Mutating an antibody Fv against ferrous iron transport protein A

The target is ferrous iron transport protein A from Rhodobacterales: MMNARQMPLAFAPEEARLAVTGLAGCKEMQKRLSEMGLHVGGEVKVIRGCVTGPLLLAVGKSRLALGQEMSRKIFVTPLQDR

The starting Fv (heavy chain H: and light chain L:, each numbered sequentially; target residues take no prefix): VH: QVQLVQSGAEVKKPGASVKVSCKGSGYNFEYYFTHWVRQAPGQRLEWIGEIHAFMNRARYNQKFKGRVTLTVDISASTAYMELSSLRSEDTAVYYCARLHKSNPSMHIWGQGTLVTVSS VL: DVVMTQSPLSLPVTPGEPASISCRSSQSLVDDFGDNYLNWYLQKPGQSPQLLIYGGSNRASGVPDRFSGSGSGTDFTLKISRVEAEDVGVYYCMQRFEKERTFGQGTKVEIK

The predicted pose of the binder on its target:
Amino acid sequence: MMNARQMPLAFAPEEARLAVTGLAGCKEMQKRLSEMGLHVGGEVKVIRGCVTGPLLLAVGKSRLALGQEMSRKIFVTPLQDR
Amino acid sequence: QVQLVQSGAEVKKPGASVKVSCKGSGYNFEYYFTHWVRQAPGQRLEWIGEIHAFMNRARYNQKFKGRVTLTVDISASTAYMELSSLRSEDTAVYYCARLHKSNPSMHIWGQGTLVTVSS
Amino acid sequence: DVVMTQSPLSLPVTPGEPASISCRSSQSLVDDFGDNYLNWYLQKPGQSPQLLIYGGSNRASGVPDRFSGSGSGTDFTLKISRVEAEDVGVYYCMQRFEKERTFGQGTKVEIK
């Protein structure tokens, strides 16, 4: 079995189009993220990476503010531009 | 042990090209940008560009656009910088670096590669 | 281009005395969340640069307490409370607010 190529959202560059490939963490946290529109297979984009404050993630027309712990539990892969 | 190891010094003639390598070890190379910075004798540090290995996406200082190409070989954990149409003012020490915007433990510099361009 | 201006460019010091280095940016380096995109580096003689301060005021891991950064927006200061012999080298500020990073001219700190 081959692992899908992915990385934690915490390390993703700004402005890149990304697809969510996995959500780690407890079931409660996964449910809350789903209610905010964040799903495996969904497209996201990092607006602002963490400095000392939160990571801002674009999910459709919404913005999510994510702490470092949570951003390390969301996995992504690049989408091709065009 | 986390480190960046660069290829050795080079002497080139004007008009030639140079390709400097930068091998990362001790970390997940593909998760990070590798930055390139140079320093001409007696001059300030000058940012050349960056490349993200996983995204395979580079960004360049406009001063060098058209003359510099950044690439990566993920399987070898190695970044490359190629600078073409060399001039005497390109004589400098070229550094690769992992520069993270928010986590200081992720700041690592290579040892530098002296490139000398002389006629 | 964001222009970074350091002063002084040369700073002879006596060991045990304080030192202060100024860095001014041609534009603000603070974002809407209050984060300053300004780093300080030290390049010791014959060595690669090393990070001292990130985000204007945060010491990097392993950096002694005698180093401190302050300022916000366009004006930043690096202070060394008591200079030691090992602190000699060239100090650079660097902005990373714009994607094309730029460095100050450098401040050469020497023991006199």
């Amino acid at each position: 079995m081959m692992n899908a190529r992915q990385m934690p959202l915490a390390f993703a560059p700004e402005e890149a189009r990304l697809a969510v490939t996995g959500l780690a963490g407890c079931k409660e946290m996964q449910k809350r993220l789903s209610e905010m529109g964040l799903h495996v297979g969904g497209e996201v984009k990092v607006i602002r990476g963490c400095v000392t404050g939160p990571l801002l993630l674009a999910v459709g027309k919404s913005r999510l503010a994510l702490g470092q712990e949570m951003s390390r539990k969301i996995f992504v892969t690049p989408l091709q531009d065009r | 042990q986390v480190q960046l190891v660069q290829s050795g010094a080079e002497v080139k003639k004007p008009g030639a090209s140079v390709k400097v390598s930068c091998k990362g070890s001790g970390y997940n190379f593909e998760y990070y940008f590798t930055h390139w910075v140079r320093q001409a004798p007696g001059q300030r540090l000058e940012w050349i560009g960056e490349i993200h290995a996983f995204m395979n996406r580079a960004r360049y200082n406009q001063k060098f656009k058209g003359r510099v190409t950044l690439t990566v070989d993920i399987s070898a954990s190695t970044a490359y910088m190629e600078l073409s149409s060399l001039r005497s003012e390109d004589t400098a020490v070229y550094y690769c670096a992992r520069l993270h915007k928010s986590n200081p433990s992720m700041h690592i510099w290579g040892q530098g590669t002296l490139v000398t361009v002389s006629s | 281009d964001v222009v970074m201006t350091q002063s002084p460019l040369s700073l002879p010091v006596t060991p045990g005395e304080p030192a202060s280095i100024s860095c001014r940016s041609s534009q603000s380096l603070v974002d809407d969340f209050g984060d300053n995109y300004l780093n300080w580096y030290l390049q010791k003689p014959g060595q690669s640069p090393q990070l001292l301060i990130y985000g204007g005021s945060n010491r990097a891991s392993g950096v002694p307490d005698r180093f401190s950064g302050s300022g916000s927006g366009t004006d930043f200061t690096l202070k060394i409370s008591r200079v030691e012999a090992e602190d000699v080298g060239v100090y650079y500020c660097m902005q990373r607010f714009e994607k094309e990073r730029t460095f100050g001219q450098g401040t050469k700190v020497e023991i006199k």

All structures and binding effects here are model predictions, and experiments might show something different.

1. What does H:Met55Val do at a CDR-H2 position that touches Met7, Pro13, Leu18 and Pro78 of the target? It is computed to be favorable, and the variant becomes the parent for the next step. Valine keeps contact with both prolines, suggesting that a compact, less flexible hydrophobic side chain suits this patch.

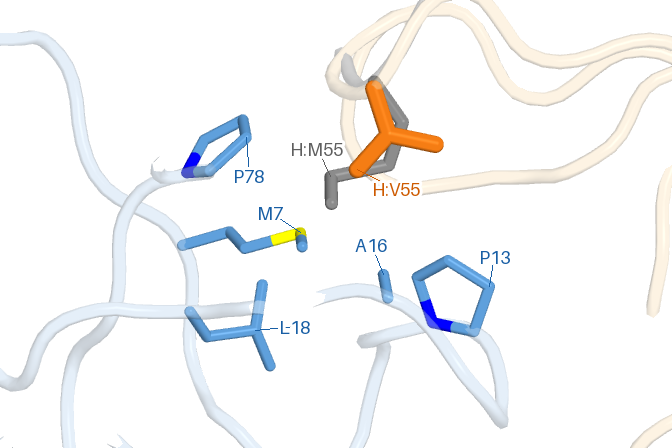
H:Met55Val beside Met7, Pro13, Ala16, Leu18 and Pro78, with the old side chain gray, the new one orange and target residues blue. In every panel, a dashed line is a polar contact in that particular model; the text follows the consensus of the predictions, so the two can differ.

2. How does H:Arg59Tyr/H:Ser102Val/L:Lys99Asn fare? In the parent, H:Arg59 forms a salt bridge with Glu15, L:Lys99 pairs with Glu14 and Glu15, and H:Ser102 grazes Val51 and Gln68. The variant scores far below the parent and is dropped. The model cannot place it reliably on the target. Removing positive charges beside the glutamates may be responsible, although the valine could also contribute.

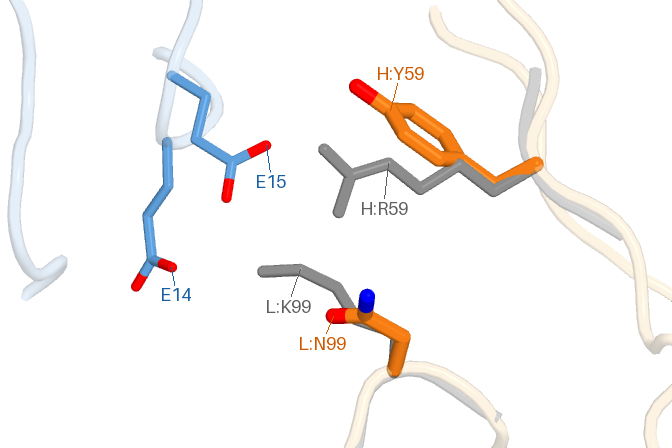
L:Lys99Asn/H:Arg59Tyr near Glu14 and Glu15, with the variant overlaid on the parent's pose.

3. Does H:Tyr32Phe matter, given that this CDR-H1 tyrosine rests against Phe11? The prediction is essentially unchanged, so the parent stays. Phenylalanine meets Phe11 too, which suggests that the hydroxyl adds little.

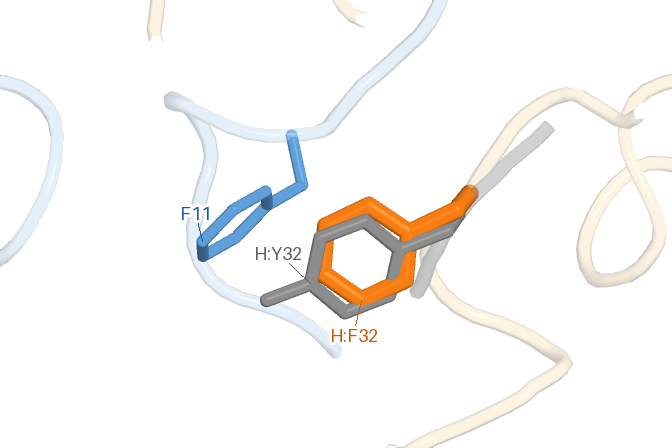
H:Tyr32Phe next to Phe11.

4. What comes of H:Tyr31Trp/H:Tyr32Phe/H:Ser105Ala? H:Tyr31 lies against Met7, Pro8 and Phe11, H:Tyr32 touches Phe11, and H:Ser105 has no lasting target contact. The combination is predicted to be advantageous and becomes the parent. Both aromatic positions keep their partners, H:Trp31 adds a hydrogen bond to the Gln6 backbone, and H:Ala105 remains unengaged. Elsewhere, contacts form with Ala16, Gly49 and Val51, while H:His52 loses a hydrogen bond to the Phe11 backbone and L:Lys99 its salt bridge to Glu14. The broad indole ring and its NH donor plausibly help, but this step does not isolate them.

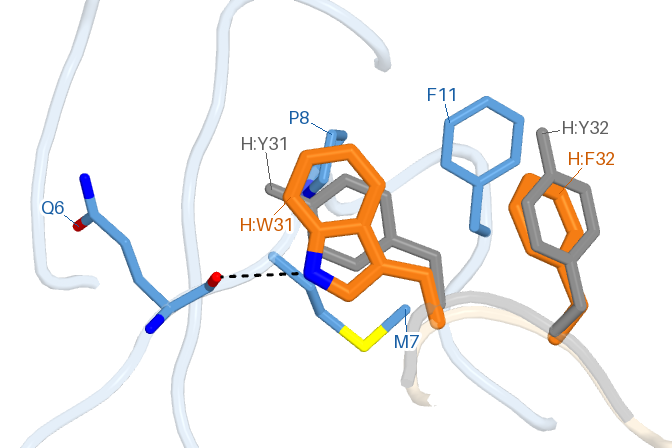
H:Tyr31Trp/H:Tyr32Phe with Gln6, Met7, Pro8 and Phe11.

5. What about H:Trp31Ile/H:His100Phe/L:Phe33Asp? The tryptophan engages Gln6, Met7, Pro8 and Phe11, H:His100 brushes Ala10 and Phe11, and L:Phe33 leans on Leu56. By the model, this variant is far less likely to bind, and it is set aside. No dependable binding arrangement emerges. Losing the indole and putting a charge beside a leucine could both be costly, but the three effects cannot be separated.

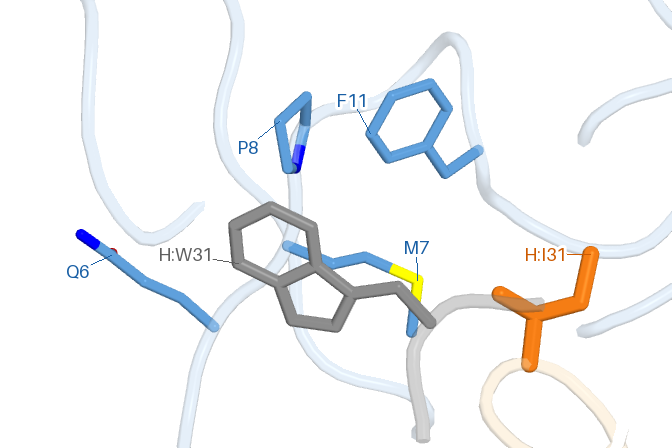
H:Trp31Ile with Gln6, Met7, Pro8 and Phe11.

6. What is the effect of L:Glu98Thr, at a CDR-L3 position with no persistent target contact? It scores level with the parent and is not kept. H:His100 gains contact with Phe11, but the threonine itself stays off the target, which probably explains the indifference.

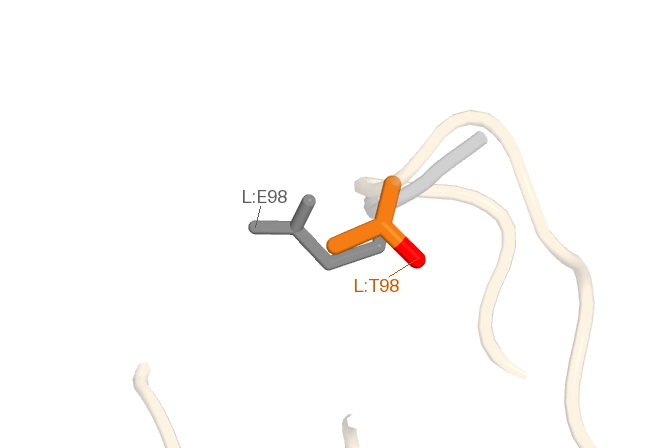
L:Glu98Thr, with no target residue near enough to draw.

7. How does H:Trp31Arg do, replacing the ring that bonds to the Gln6 backbone and covers Met7, Pro8 and Phe11? It is computed to be unfavorable, so tryptophan stays. The Fv docks differently, with arginine touching Phe11 and hydrogen bonding to its backbone. A flexible, charged side chain seems a poor substitute on this largely nonpolar surface.

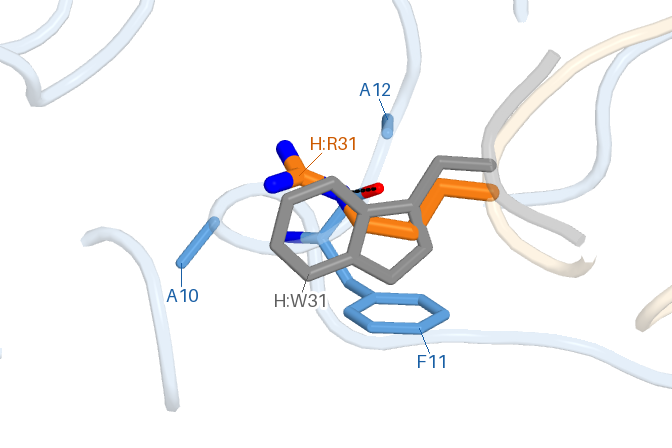
H:Trp31Arg near Ala10, Phe11 and Ala12, with the parent overlaid on the variant's pose.

8. What happens with H:His52Ile, where the CDR-H2 histidine sits against Met7 and Pro13? The mutation is predicted to be severely damaging and is discarded. The model finds no convincing complex, so no new contacts can explain the result. Perhaps the site needs a flat, polar ring that branched isoleucine cannot mimic.

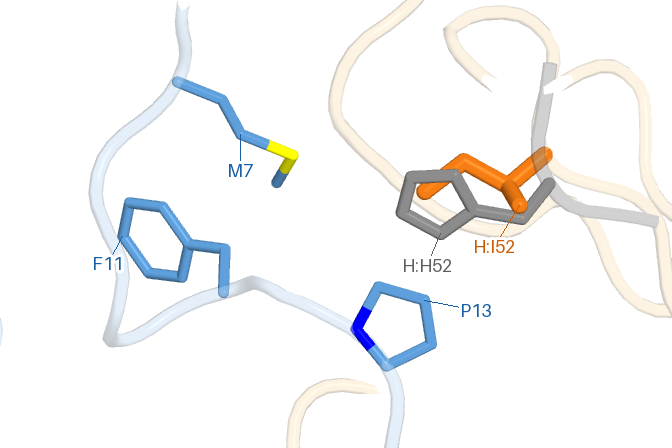
H:His52Ile near Met7, Phe11 and Pro13, with the variant overlaid on the parent's pose.

9. Where does H:Phe33Leu/L:Asp35Asn/L:Asn36Thr lead? H:Phe33 rests on Pro13, L:Asp35 touches Val51 and hydrogen bonds to Thr52 and Gly53, and L:Asn36 skims Val51. The variant scores below the parent, which is retained. H:Leu33 has no steady partner, L:Asn35 trades the aspartate's interactions for contact with Cys50, and L:Thr36 still skims Val51. Either the lost ring contact or the lost hydrogen bonds could account for the decline.

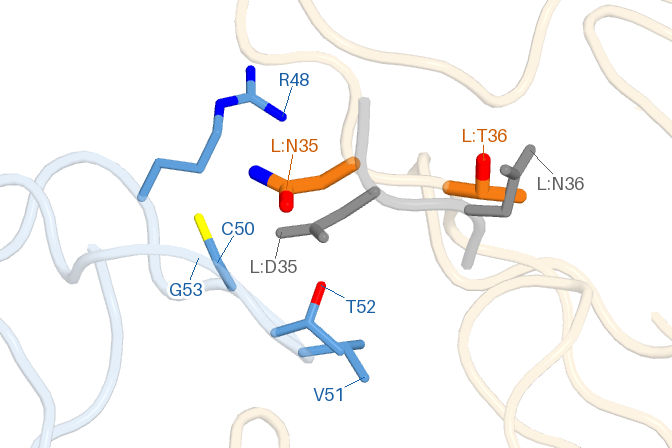
L:Asp35Asn/L:Asn36Thr beside Arg48, Cys50, Val51, Thr52 and Gly53.

10. What does H:Trp31Lys bring to the site where tryptophan meets Gln6, Met7, Pro8 and Phe11? It is computed to be strongly unfavorable and is not adopted. The Fv shifts to another pose, in which lysine only grazes Phe11, Ala12 and Pro13. As with arginine, the likely problem is exchanging a broad aromatic face for a charged chain.

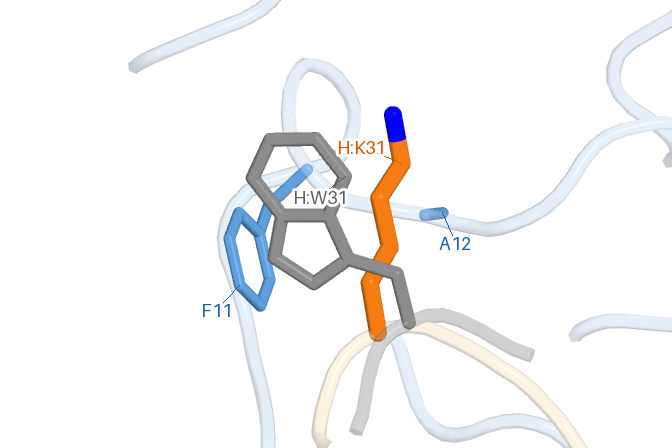
H:Trp31Lys near Phe11 and Ala12, with the parent overlaid on the variant's pose.

11. How does the design respond to H:Arg57Trp, where arginine hydrogen bonds to the Glu14 backbone and touches Ala16? The swap is predicted to be tolerated without gain, and the parent stands. Tryptophan lies along Pro13, Glu14, Glu15 and Ala16, so wider packing may offset the missing hydrogen bond.

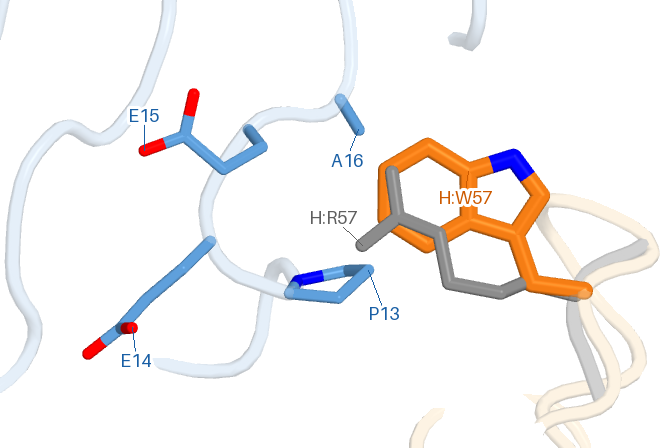
H:Arg57Trp alongside Pro13, Glu14, Glu15 and Ala16.

12. What follows from H:Phe54Leu, in place of a CDR-H2 ring that contacts Arg5, Gln6, Met7, Thr77 and Pro78? The variant is more likely to bind, by the model, and takes over as parent. Leucine keeps all these partners except Thr77. H:His52 regains its hydrogen bond to the Phe11 backbone, H:His100 meets Phe11 and framework residue H:Ile74 reaches Arg5, while H:Arg57 leaves Ala16. The smaller side chain may let its neighbors settle closer.

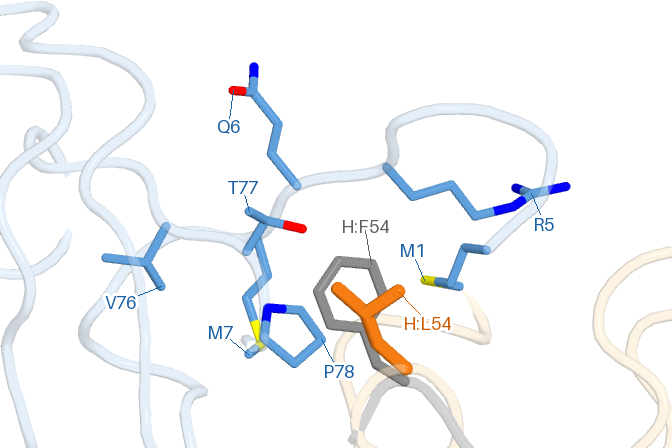
H:Phe54Leu among Met1, Arg5, Gln6, Met7, Val76, Thr77 and Pro78.

13. How does H:Asn103Glu/L:Asp31Gln/L:Phe33Tyr compare? H:Asn103 just reaches Arg72, L:Asp31 forms a salt bridge with Arg48, and L:Phe33 contacts Arg48, Pro54 and Leu56. The set is computed to be neutral and is not carried forward. H:Glu103 pairs with Arg72, and L:Tyr33 lies against Cys50, Gly53 and Pro54. Arg48 loses its salt bridges to positions L:31 and L:35 but gains one with L:Asp32. The gains and losses appear to cancel.

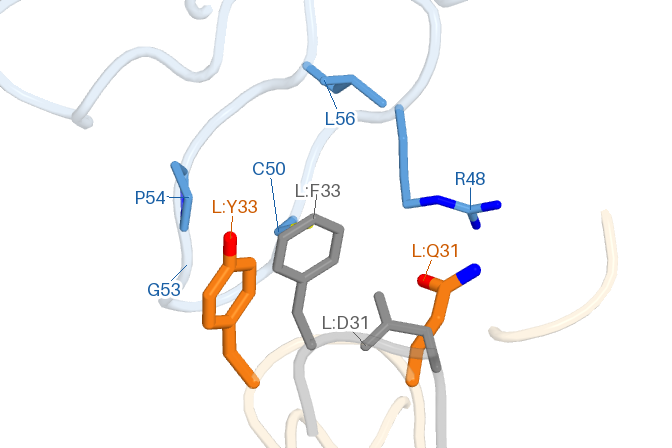
L:Phe33Tyr/L:Asp31Gln with Arg48, Cys50, Gly53, Pro54 and Leu56.

14. What results from H:Phe32Ile/H:Arg57Leu/L:Tyr37His? The parent's residues meet Phe11, the Glu14 backbone and Val51, respectively. The variant scores far below the parent and is rejected. H:Ile32 and L:His37 keep their partners, while H:Leu57 touches Pro13 instead of bonding to Glu14. H:Val55 also loses Ala16, and L:Asp35 its hydrogen bond to the Thr52 backbone. Smaller side chains and lost bonds may add up, though these modest changes do not fully explain so large a drop.

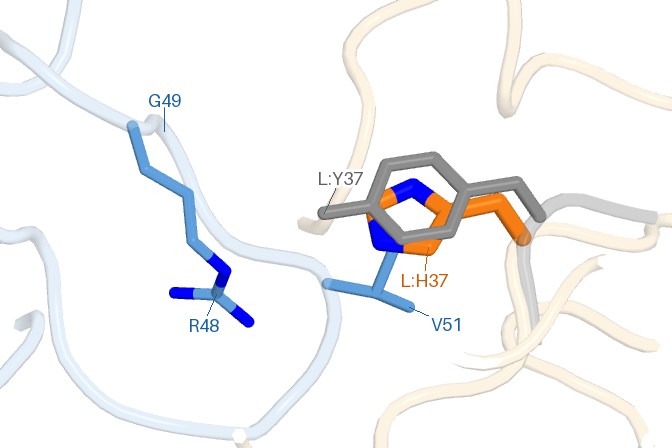
L:Tyr37His near Arg48, Gly49 and Val51.

15. Does H:His100Asn make a difference where the CDR-H3 histidine rests against Phe11? It scores about the same as the parent, which remains in place. Asparagine makes only glancing contact with Phe11, possibly at little cost because other heavy-chain residues already surround that ring.

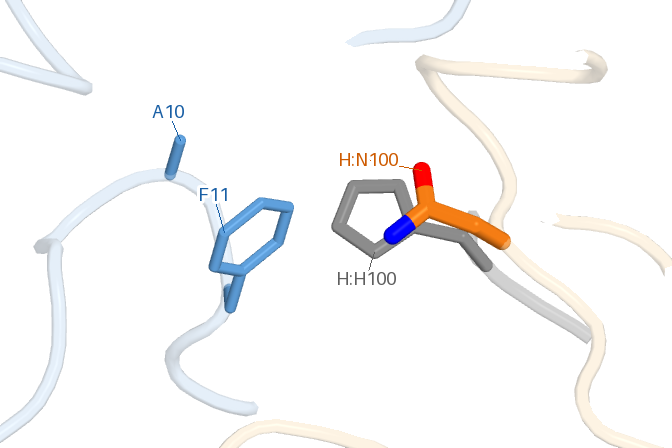
H:His100Asn beside Ala10 and Phe11.

The best design, from step 12, carries H:Tyr31Trp/H:Tyr32Phe/H:Phe54Leu/H:Met55Val/H:Ser105Ala. It scores far above the starting Fv, and its interface is predicted with confidence.

Its sequence is: VH: QVQLVQSGAEVKKPGASVKVSCKGSGYNFEWFFTHWVRQAPGQRLEWIGEIHALVNRARYNQKFKGRVTLTVDISASTAYMELSSLRSEDTAVYYCARLHKSNPAMHIWGQGTLVTVSS VL: DVVMTQSPLSLPVTPGEPASISCRSSQSLVDDFGDNYLNWYLQKPGQSPQLLIYGGSNRASGVPDRFSGSGSGTDFTLKISRVEAEDVGVYYCMQRFEKERTFGQGTKVEIK

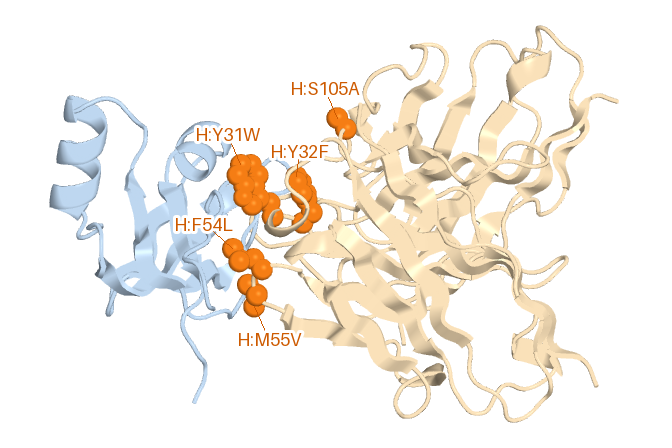
The final complex, with the target pale blue, the Fv pale orange and side chains that differ from the start as orange spheres.

Against this target, the predictions favor a heavy chain that covers the nonpolar patch of Met7, Pro8, Phe11 and Pro13 with rings: tryptophan at H:31, phenylalanine or tyrosine at H:32, phenylalanine at H:33 and histidine at H:52. Beside Pro78 they prefer the more compact hydrophobic side chains of H:Leu54 and H:Val55.

Around that patch, the modelled interface pairs H:Glu30 with Arg5, and L:Asp31 and L:Asp35 with Arg48. L:Asp35 also hydrogen bonds to Thr52 and Gly53, while the rings of L:Tyr37 and L:Phe33 cover Val51, Pro54 and Leu56. None of these binder residues is mutated alone, so their individual importance is less certain.

The model tolerates tryptophan at H:57, asparagine at H:100 and threonine at L:98. It disfavors a positive charge at H:31 and isoleucine at H:52. On the weaker evidence of combined mutations, it also argues against removing the basic residues near Glu14 and Glu15 or shrinking several interface rings at once.